The site on this Tsi6 domain-containing protein posed a problem of mixed chemistry. Its helices set hydrophobic and aromatic side chains among acids, lysines and small polar groups, so a binder had to cover greasy patches without stranding the charges beside them. The binder was a 125-residue nanobody. All structures and outcomes here were computed, with each change judged by how a predictive model rated the interface, and nothing was measured.

Target: MIKLNNLSTDLKHVTVEYLDIVNYEIARENICGYIFLLSRLSKDAEPTEKMQMESKVQDLIYYRDNLQIEDKDNIQKVLNTLIPEYQAEQNNQTAKKN

Starting nanobody: QVQLVESGGGLVQTGGSLRLSCAASGRTFLIQRIGWFRQAPGKEREFVSSIQIIREPTFYANSVKGRFTISRDNAKNTVYLQMNSLKAEDTAVYYCAAAFSLRGPPDPPESYGYWGQGTQVTVSS

Structure prediction before any mutation:
Amino acid sequence: MIKLNNLSTDLKHVTVEYLDIVNYEIARENICGYIFLLSRLSKDAEPTEKMQMESKVQDLIYYRDNLQIEDKDNIQKVLNTLIPEYQAEQNNQTAKKN
Amino acid sequence: QVQLVESGGGLVQTGGSLRLSCAASGRTFLIQRIGWFRQAPGKEREFVSSIQIIREPTFYANSVKGRFTISRDNAKNTVYLQMNSLKAEDTAVYYCAAAFSLRGPPDPPESYGYWGQGTQVTVSS
Repeated sequence: MIKLNNLSTDLKHVTVEYLDIVNYEIARENICGYIFLLSRLSKDAEPTEKMQMESKVQDLIYYRDNLQIEDKDNIQKVLNTLIPEYQAEQNNQTAKKN
Repeated sequence: QVQLVESGGGLVQTGGSLRLSCAASGRTFLIQRIGWFRQAPGKEREFVSSIQIIREPTFYANSVKGRFTISRDNAKNTVYLQMNSLKAEDTAVYYCAAAFSLRGPPDPPESYGYWGQGTQVTVSS
């Protein structure tokens, strides 16, 4: 267990454990993968869908850049919401190619 | 494309509760925000509440704060609006709408690119 003692007053009740570190890294890696997938798909998308994908890429970049290791709830939302969504779209693209 | 289907509307007495559902289907991974709007006869469509999909931050019109709660069930691609302490002025057709960008503000209808067909909520004395 790694504790982040001496953080600011707003963060003094937060602890960071090894599992939190692993989940944080998994979340960031999958956000990066999703950014790459959508960037690739947007190149061949119809104009309206291209704009929507490009907008989501910008939102994902913002999420990645602002994801804090101490924000356990936000990391869990990424793991439970974003990663399954990304995996489903990856699987959909693989099925189309086959 | 995306499809949105509202449900859960009905007739309820003042002070009662209803829970509206907005079920999303199709290419839902492109949705960035779901909002609830309402329209009473002879009035313009009015913002009620919204939720961003990934972080799930929520926004509420002042007239419904403390009484309405928006939430999301990620597994079902469904957004809920729990409406408590209902008043006669809450009577309206309620619409859910999808935004495909977070760059716009959450409250004007112009931020939303797709709309459901609506569900009637009637609050009687």

Numbering runs sequentially along each chain, with no antibody scheme. In the starting model, the nanobody's CDR1 placed F29 against target L38, E85 and E89, and L30 against target E49, Q52 and M53. In CDR2, I54 lay on target Y63 and L82, while CDR3 ran along target Q52, S55 and D59. Framework N74 hydrogen-bonded to target T81. Each mutant was made from the working design, meaning the best so far, and compared with it. All substitutions were in the nanobody.

The first mutant, S101H in CDR3, came out behind in the prediction. Serine had hydrogen-bonded to target S55, and with histidine the model could not place the nanobody reliably. A ring may have been too bulky for a spot suited to a short hydroxyl.

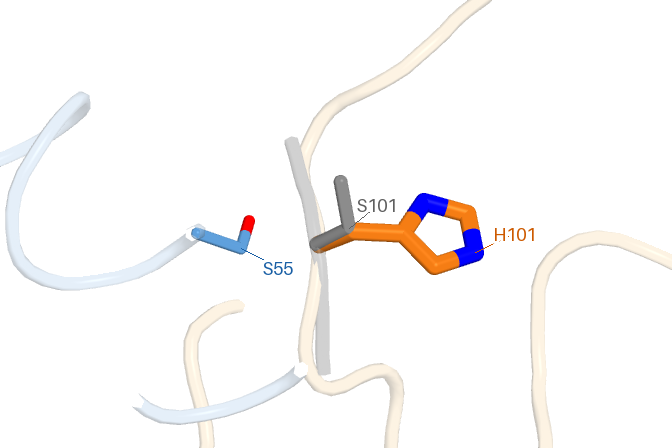
S101H near target S55, overlaid on the earlier pose, with the old side chain gray, the new one orange and target residues blue. These views use one predicted model apiece and draw its polar contacts as dashes; some don't hold up in repeat predictions, and the text doesn't count them.

Predicted affinity decreased with F29E in CDR1 and R55G in CDR2. Besides its side-chain packing, F29 had made a backbone hydrogen bond to target K56. R55 had rested on target Y63, with a backbone hydrogen bond to target K77. The mutant had no dependable pose. Glutamate near target E85 and E89 could have been repelled, and glycine left nothing to cover the tyrosine, but the two effects could not be separated.

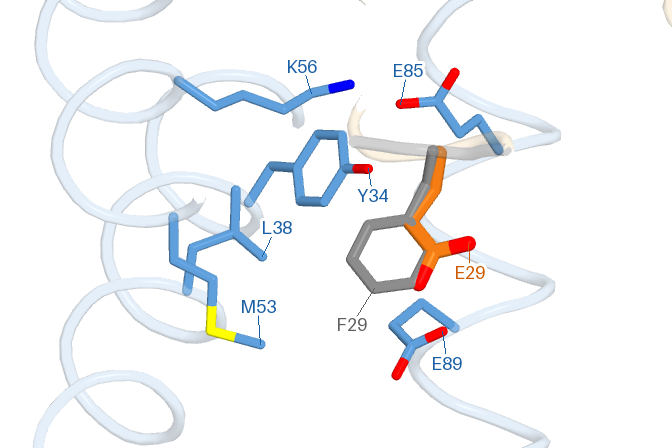
F29E overlaid on the earlier pose, with target L38, K56, E85 and E89.

Q32L in CDR1 with F100Y in CDR3 was computed to be unfavorable. Q32 had lain against target K56 and F100 against target Q52, and the new arrangement was uncertain. Leucine removed an amide beside a lysine, while tyrosine added a hydroxyl that needed room and a partner. Either could have been costly.

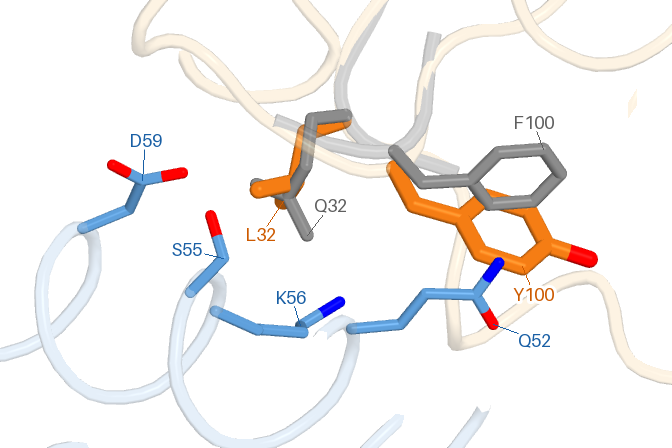
Q32L and F100Y overlaid on the earlier pose, with target Q52, S55, K56 and D59.

With Q32G alone, predicted affinity decreased, and the model settled on no clear binding mode. This tied a loss to position 32 itself. The glutamine's contact with target K56 probably mattered, although glycine could also have loosened the loop.

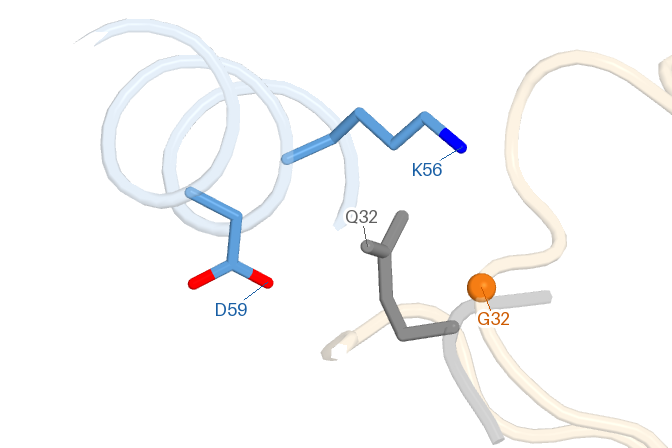
Q32G with target K56 and D59.

F100I and R103N, both in CDR3, came out behind in the prediction. The ring that met target Q52 became a branched chain, and an arginine that only grazed target S55 and Q58 became a short amide. No trustworthy pose remained to show which loss counted more.

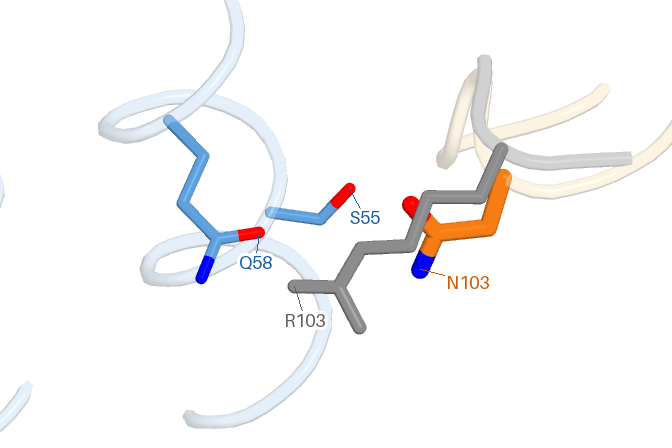
R103N overlaid on the earlier pose, with target S55 and Q58.

The pairing of F29W and R55M was computed to be unfavorable, and its placement was unresolved. Tryptophan may have crowded the space by target L38, E85 and E89. Methionine could in principle still have covered target Y63, but its own effect was hidden in the pair.

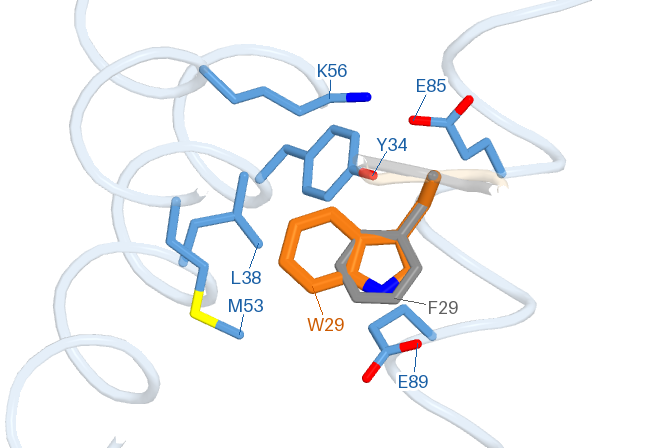
F29W overlaid on the earlier pose, with target Y34, L38, M53, K56, E85 and E89.

F29S with E56D in CDR2 left predicted affinity essentially unchanged. S29 kept the backbone hydrogen bond to target K56, added another to target Y34, and hydrogen-bonded to target E89. D56 formed a salt bridge with target K77, which E56 had only brushed, and nanobody R27 gained one with target E89. Against that, the phenyl ring's packing was gone, L30 lost contact with target E49 and Q52, and R55 lost its backbone bond to target K77. New polar contacts apparently offset the losses, so an aromatic at 29 was not indispensable in this combination. The starting sequence remained the working design.

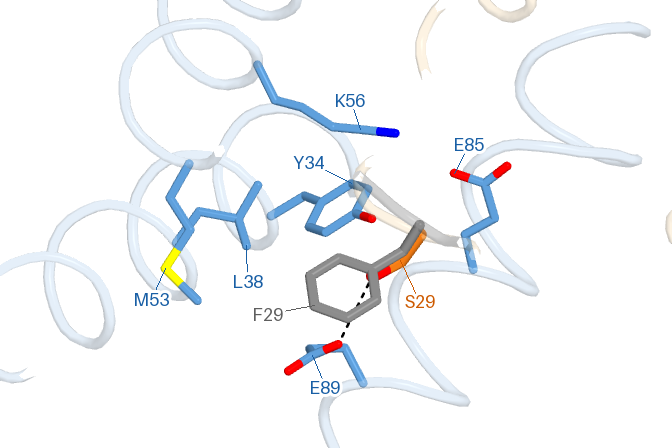
F29S with target Y34, L38, K56 and E89.

For R27P and F29Q, both in CDR1, predicted affinity decreased. R27 had formed a salt bridge with target E49, though it also sat near the like charge of target K96. Proline removed that charge and constrained the backbone, while glutamine replaced the nearby ring. The model offered no firm pose, leaving open which change was responsible.

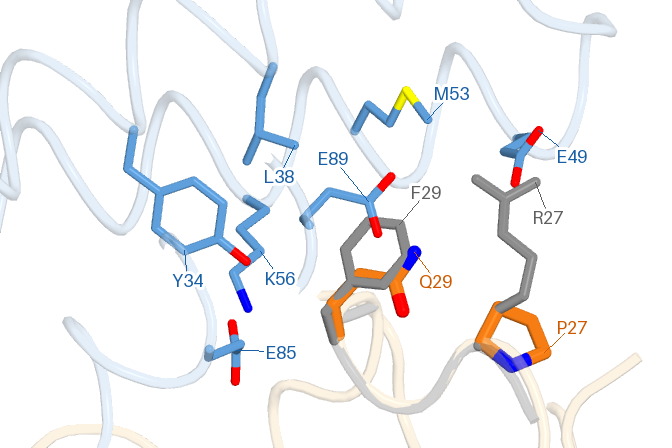
R27P and F29Q overlaid on the earlier pose, with target L38, E49, K56 and E89.

I53L and R55L, both in CDR2, came out far ahead in the prediction. Position 53 made only glancing contact with target T81 before and after. L55 kept the contact with target Y63 and the backbone hydrogen bond to target K77, and also fitted against target N74. Leucine plausibly covered the tyrosine without bringing a positive charge near the lysine. The contacts pointed to position 55, although this pair alone could not establish that. Both substitutions entered the working design.

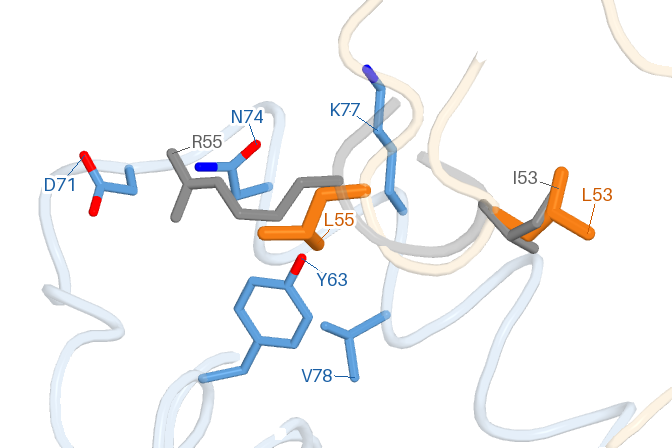
I53L and R55L with target Y63, N74, K77 and V78.

R27N with the reversion L55R was computed to be strongly unfavorable. Asparagine could not reproduce the salt bridge from R27 to target E49, and arginine displaced the leucine that had fitted against target Y63 and N74. The pose became uncertain. This was consistent with a preference for L55, though the change at 27 confounded the comparison.

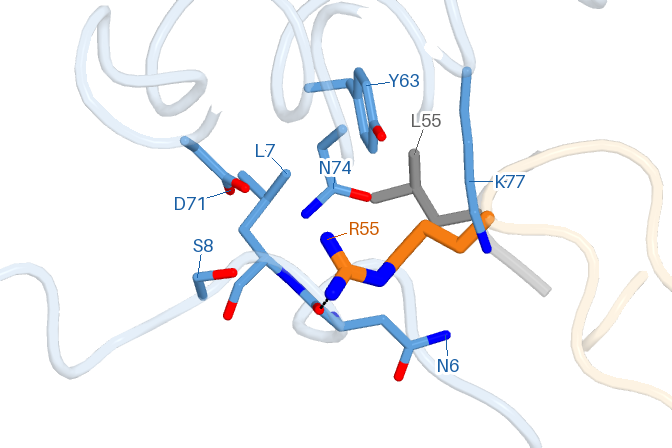
L55R with target Y63, D71, N74 and K77.

Predicted affinity decreased sharply with R27A and F29R, and no convincing complex emerged. An arginine at 29 might have seemed a match for target E85 and E89. However, the mutant gave up both the ring against target L38 and the salt bridge from 27 to target E49, and the relocated charge evidently did not compensate.

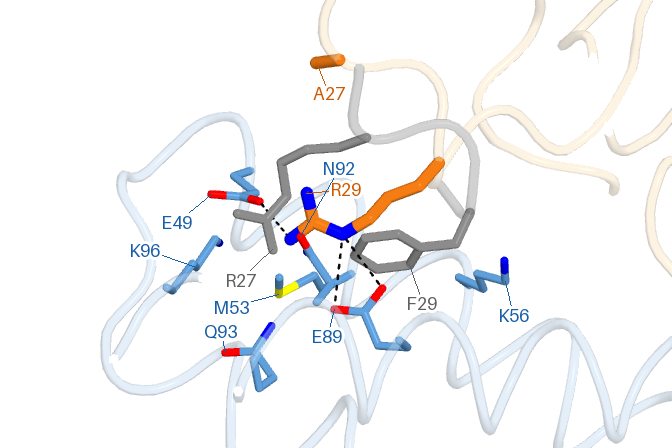
R27A and F29R with target E49, M53, K56, E89 and K96.

The CDR1 pair L30V and Q32A came out far behind in the prediction. L30 had reached target E49, Q52 and M53, and Q32 had reached target K56. Both replacements were shorter and may have left gaps along that helix, though the pose was too uncertain to show them.

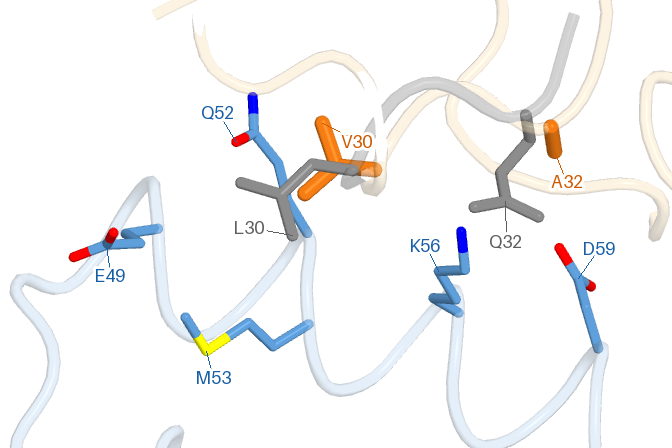
L30V and Q32A with target E49, Q52, M53, K56 and D59.

F100V with R103K was computed to be very unfavorable. In the current working design, F100 lay on target Q52 and made a backbone hydrogen bond to target S55, while R103 hydrogen-bonded to that serine and formed a salt bridge with target D59. The mutant could not be positioned with confidence. Lysine kept the charge but lacked arginine's broad array of hydrogen-bond donors, and valine offered much less surface than phenylalanine.

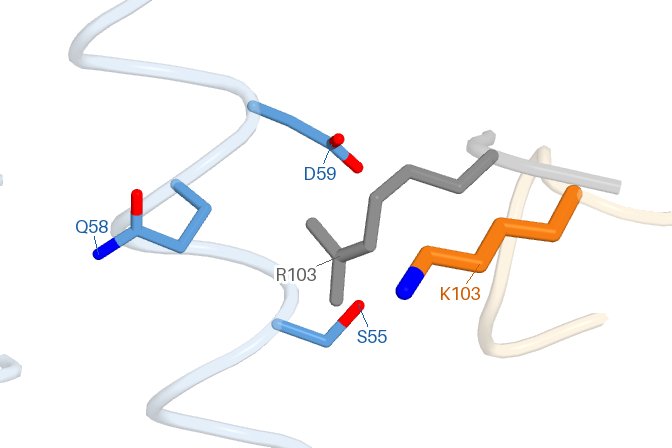
R103K with target S55, Q58 and D59.

Q32A with F100T produced a large decrease in predicted affinity, with no well-defined pose. The side chains that had met target K56 and Q52 both shrank. Lost coverage was a reasonable explanation, but its division between the two positions was unknown.

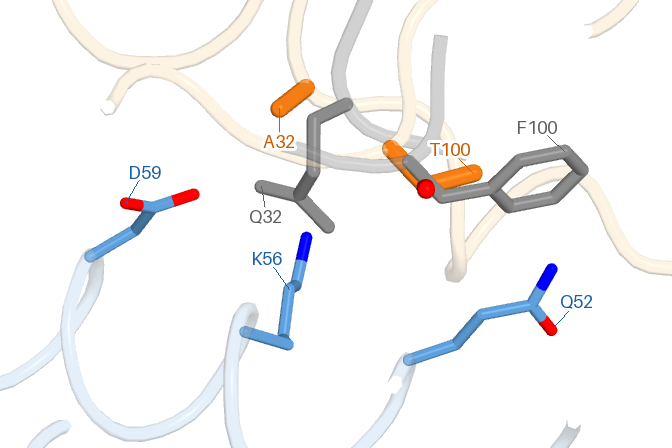
Q32A and F100T with target Q52, K56 and D59.

Combining F29L with I54Y in CDR2 put the mutant far behind in the prediction. I54 had sat against target Y63 and L82, where a tyrosine may have been too long, and leucine at 29 changed the shape presented to target L38. The model found no reliable fit, so keeping both positions largely hydrophobic had not been enough.

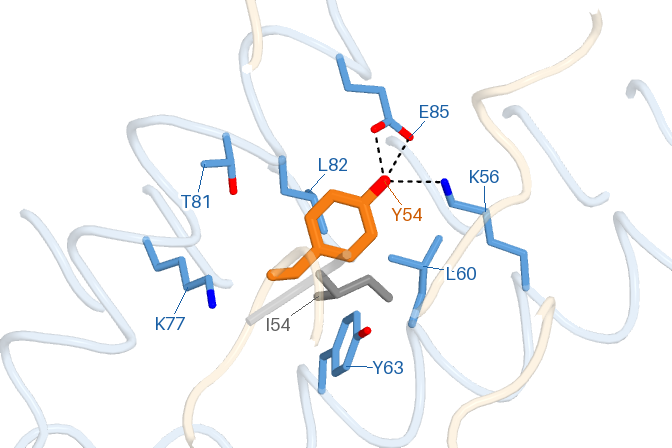
I54Y with target L60, Y63, T81, L82 and E85.

With Q52E in the nanobody's CDR2, predicted affinity increased. Both glutamine and glutamate were only at the fringe of target Y63, so the contacts did not explain the gain. Longer-range attraction to a target lysine such as K3 was conceivable, but no salt bridge appeared. E52 was carried into the working design.

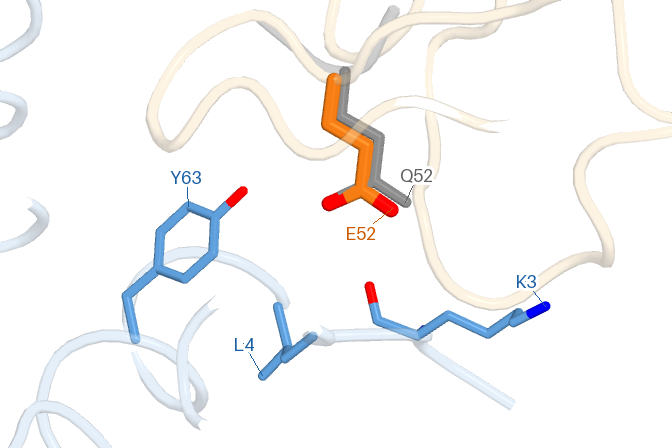
Nanobody Q52E with target K3, L4 and Y63.

F59Y in CDR2 with F100R was computed to be highly unfavorable, and the binding mode was left in doubt. F59 had no consistent target contact, whereas F100 had lain against target Q52. That made the exchange of a ring for a flexible cation at 100 the likelier cause, although an indirect effect from 59 remained possible.

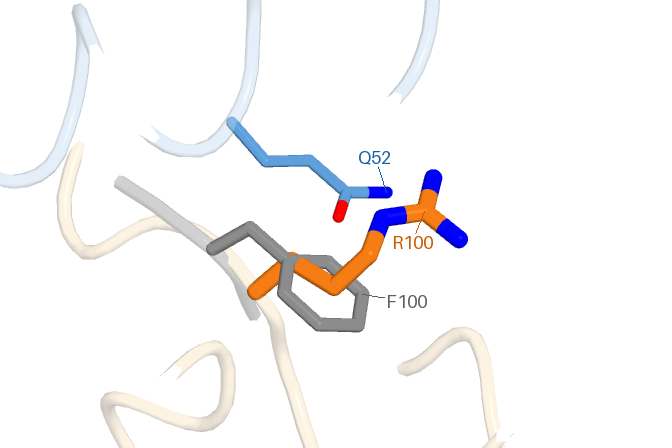
F100R with target Q52.

L55P came out behind in the prediction. Proline still contacted target Y63 and lay against target K77, but the backbone hydrogen bond to that lysine and the contact with target N74 were gone. Its short, constrained ring probably could not supply leucine's reach and backbone geometry, so the working design kept L55.

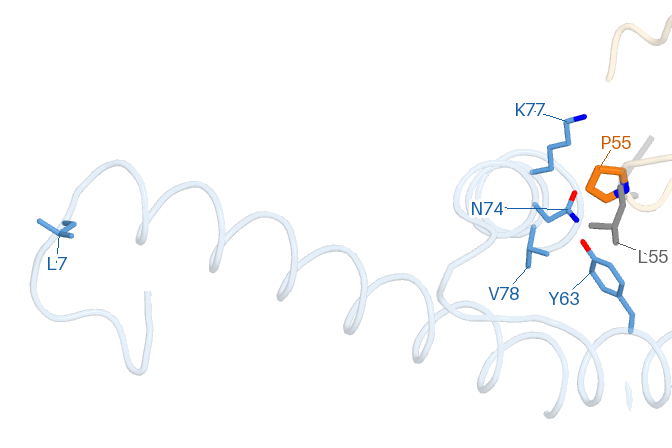
L55P with target Y63, N74, K77 and V78.

Predicted affinity increased with the reversion L53I and E56G. Position 53 stayed marginal to target T81. G56 had no persistent contact, where glutamate had skimmed target K77 and T81, and nanobody Q1 lost a backbone hydrogen bond to target E49. These contacts did not account for the improvement, though glycine might have eased the CDR2 turn. Both changes were kept. Because I53 had returned without erasing the earlier advance, R55L looked the more likely source of that advance.

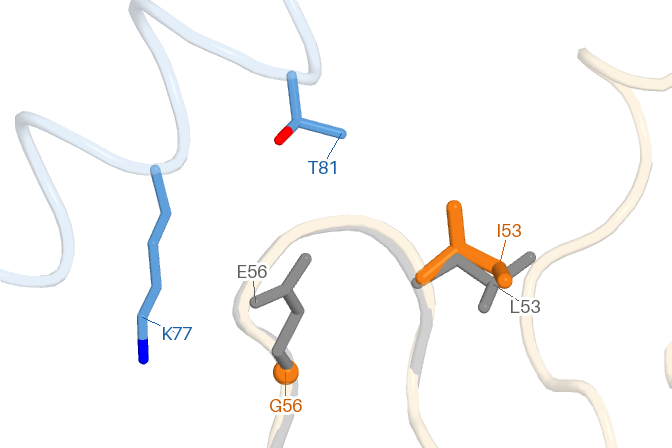
L53I and E56G with target K77 and T81.

This last mutant was the best design overall. It differed from the start by Q52E, R55L and E56G, all in CDR2, and came out far ahead of it in the prediction, with a confidently modelled interface.

Final nanobody: QVQLVESGGGLVQTGGSLRLSCAASGRTFLIQRIGWFRQAPGKEREFVSSIEIILGPTFYANSVKGRFTISRDNAKNTVYLQMNSLKAEDTAVYYCAAAFSLRGPPDPPESYGYWGQGTQVTVSS

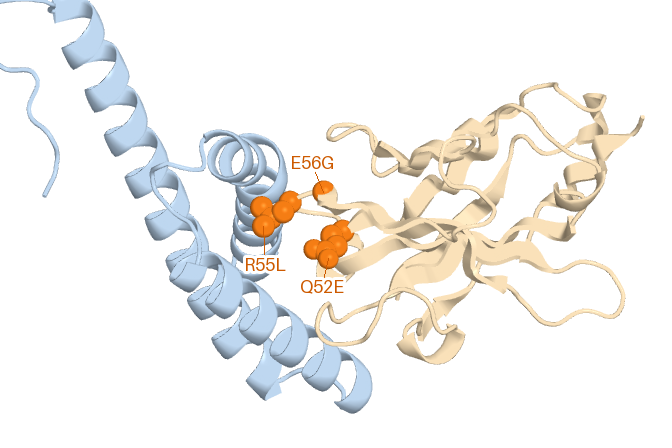
The final complex, with the target pale blue, the nanobody pale orange and the side chains that differ from the start as orange spheres.

For this target, the predictions favored compact hydrophobic side chains around its Y63, with nanobody I54 reaching target L82, and L55 reaching target N74 while keeping a backbone hydrogen bond to target K77. Nearby, they favored E52 and, together with I53, G56, for reasons the contacts left unclear. Framework N74 retained its hydrogen bond to target T81.

In CDR1, the favored arrangement paired R27 with target E49, set F29 against target L38, M53, E85 and E89, and laid L30 along target E49, Q52 and M53. Serine was the only alternative at 29 that held level, and it came with E56D. Position 32 suited a long, neutral polar side chain, with Q32 hydrogen-bonding to target K56 and D59 in the final model. In CDR3, the predictions favored F100 on target Q52, a small hydroxyl at 101 for target S55, L102 against target D59 and Y63, and R103 linking target S55 and D59.

The clearest things to avoid, each computed to be unfavorable alone, were histidine at 101, glycine at 32 and proline at 55. Every mutant that replaced R27, L30, I54, F100 or R103 also fell behind in the prediction, but always with a second substitution, so the case for preserving each of those was less direct.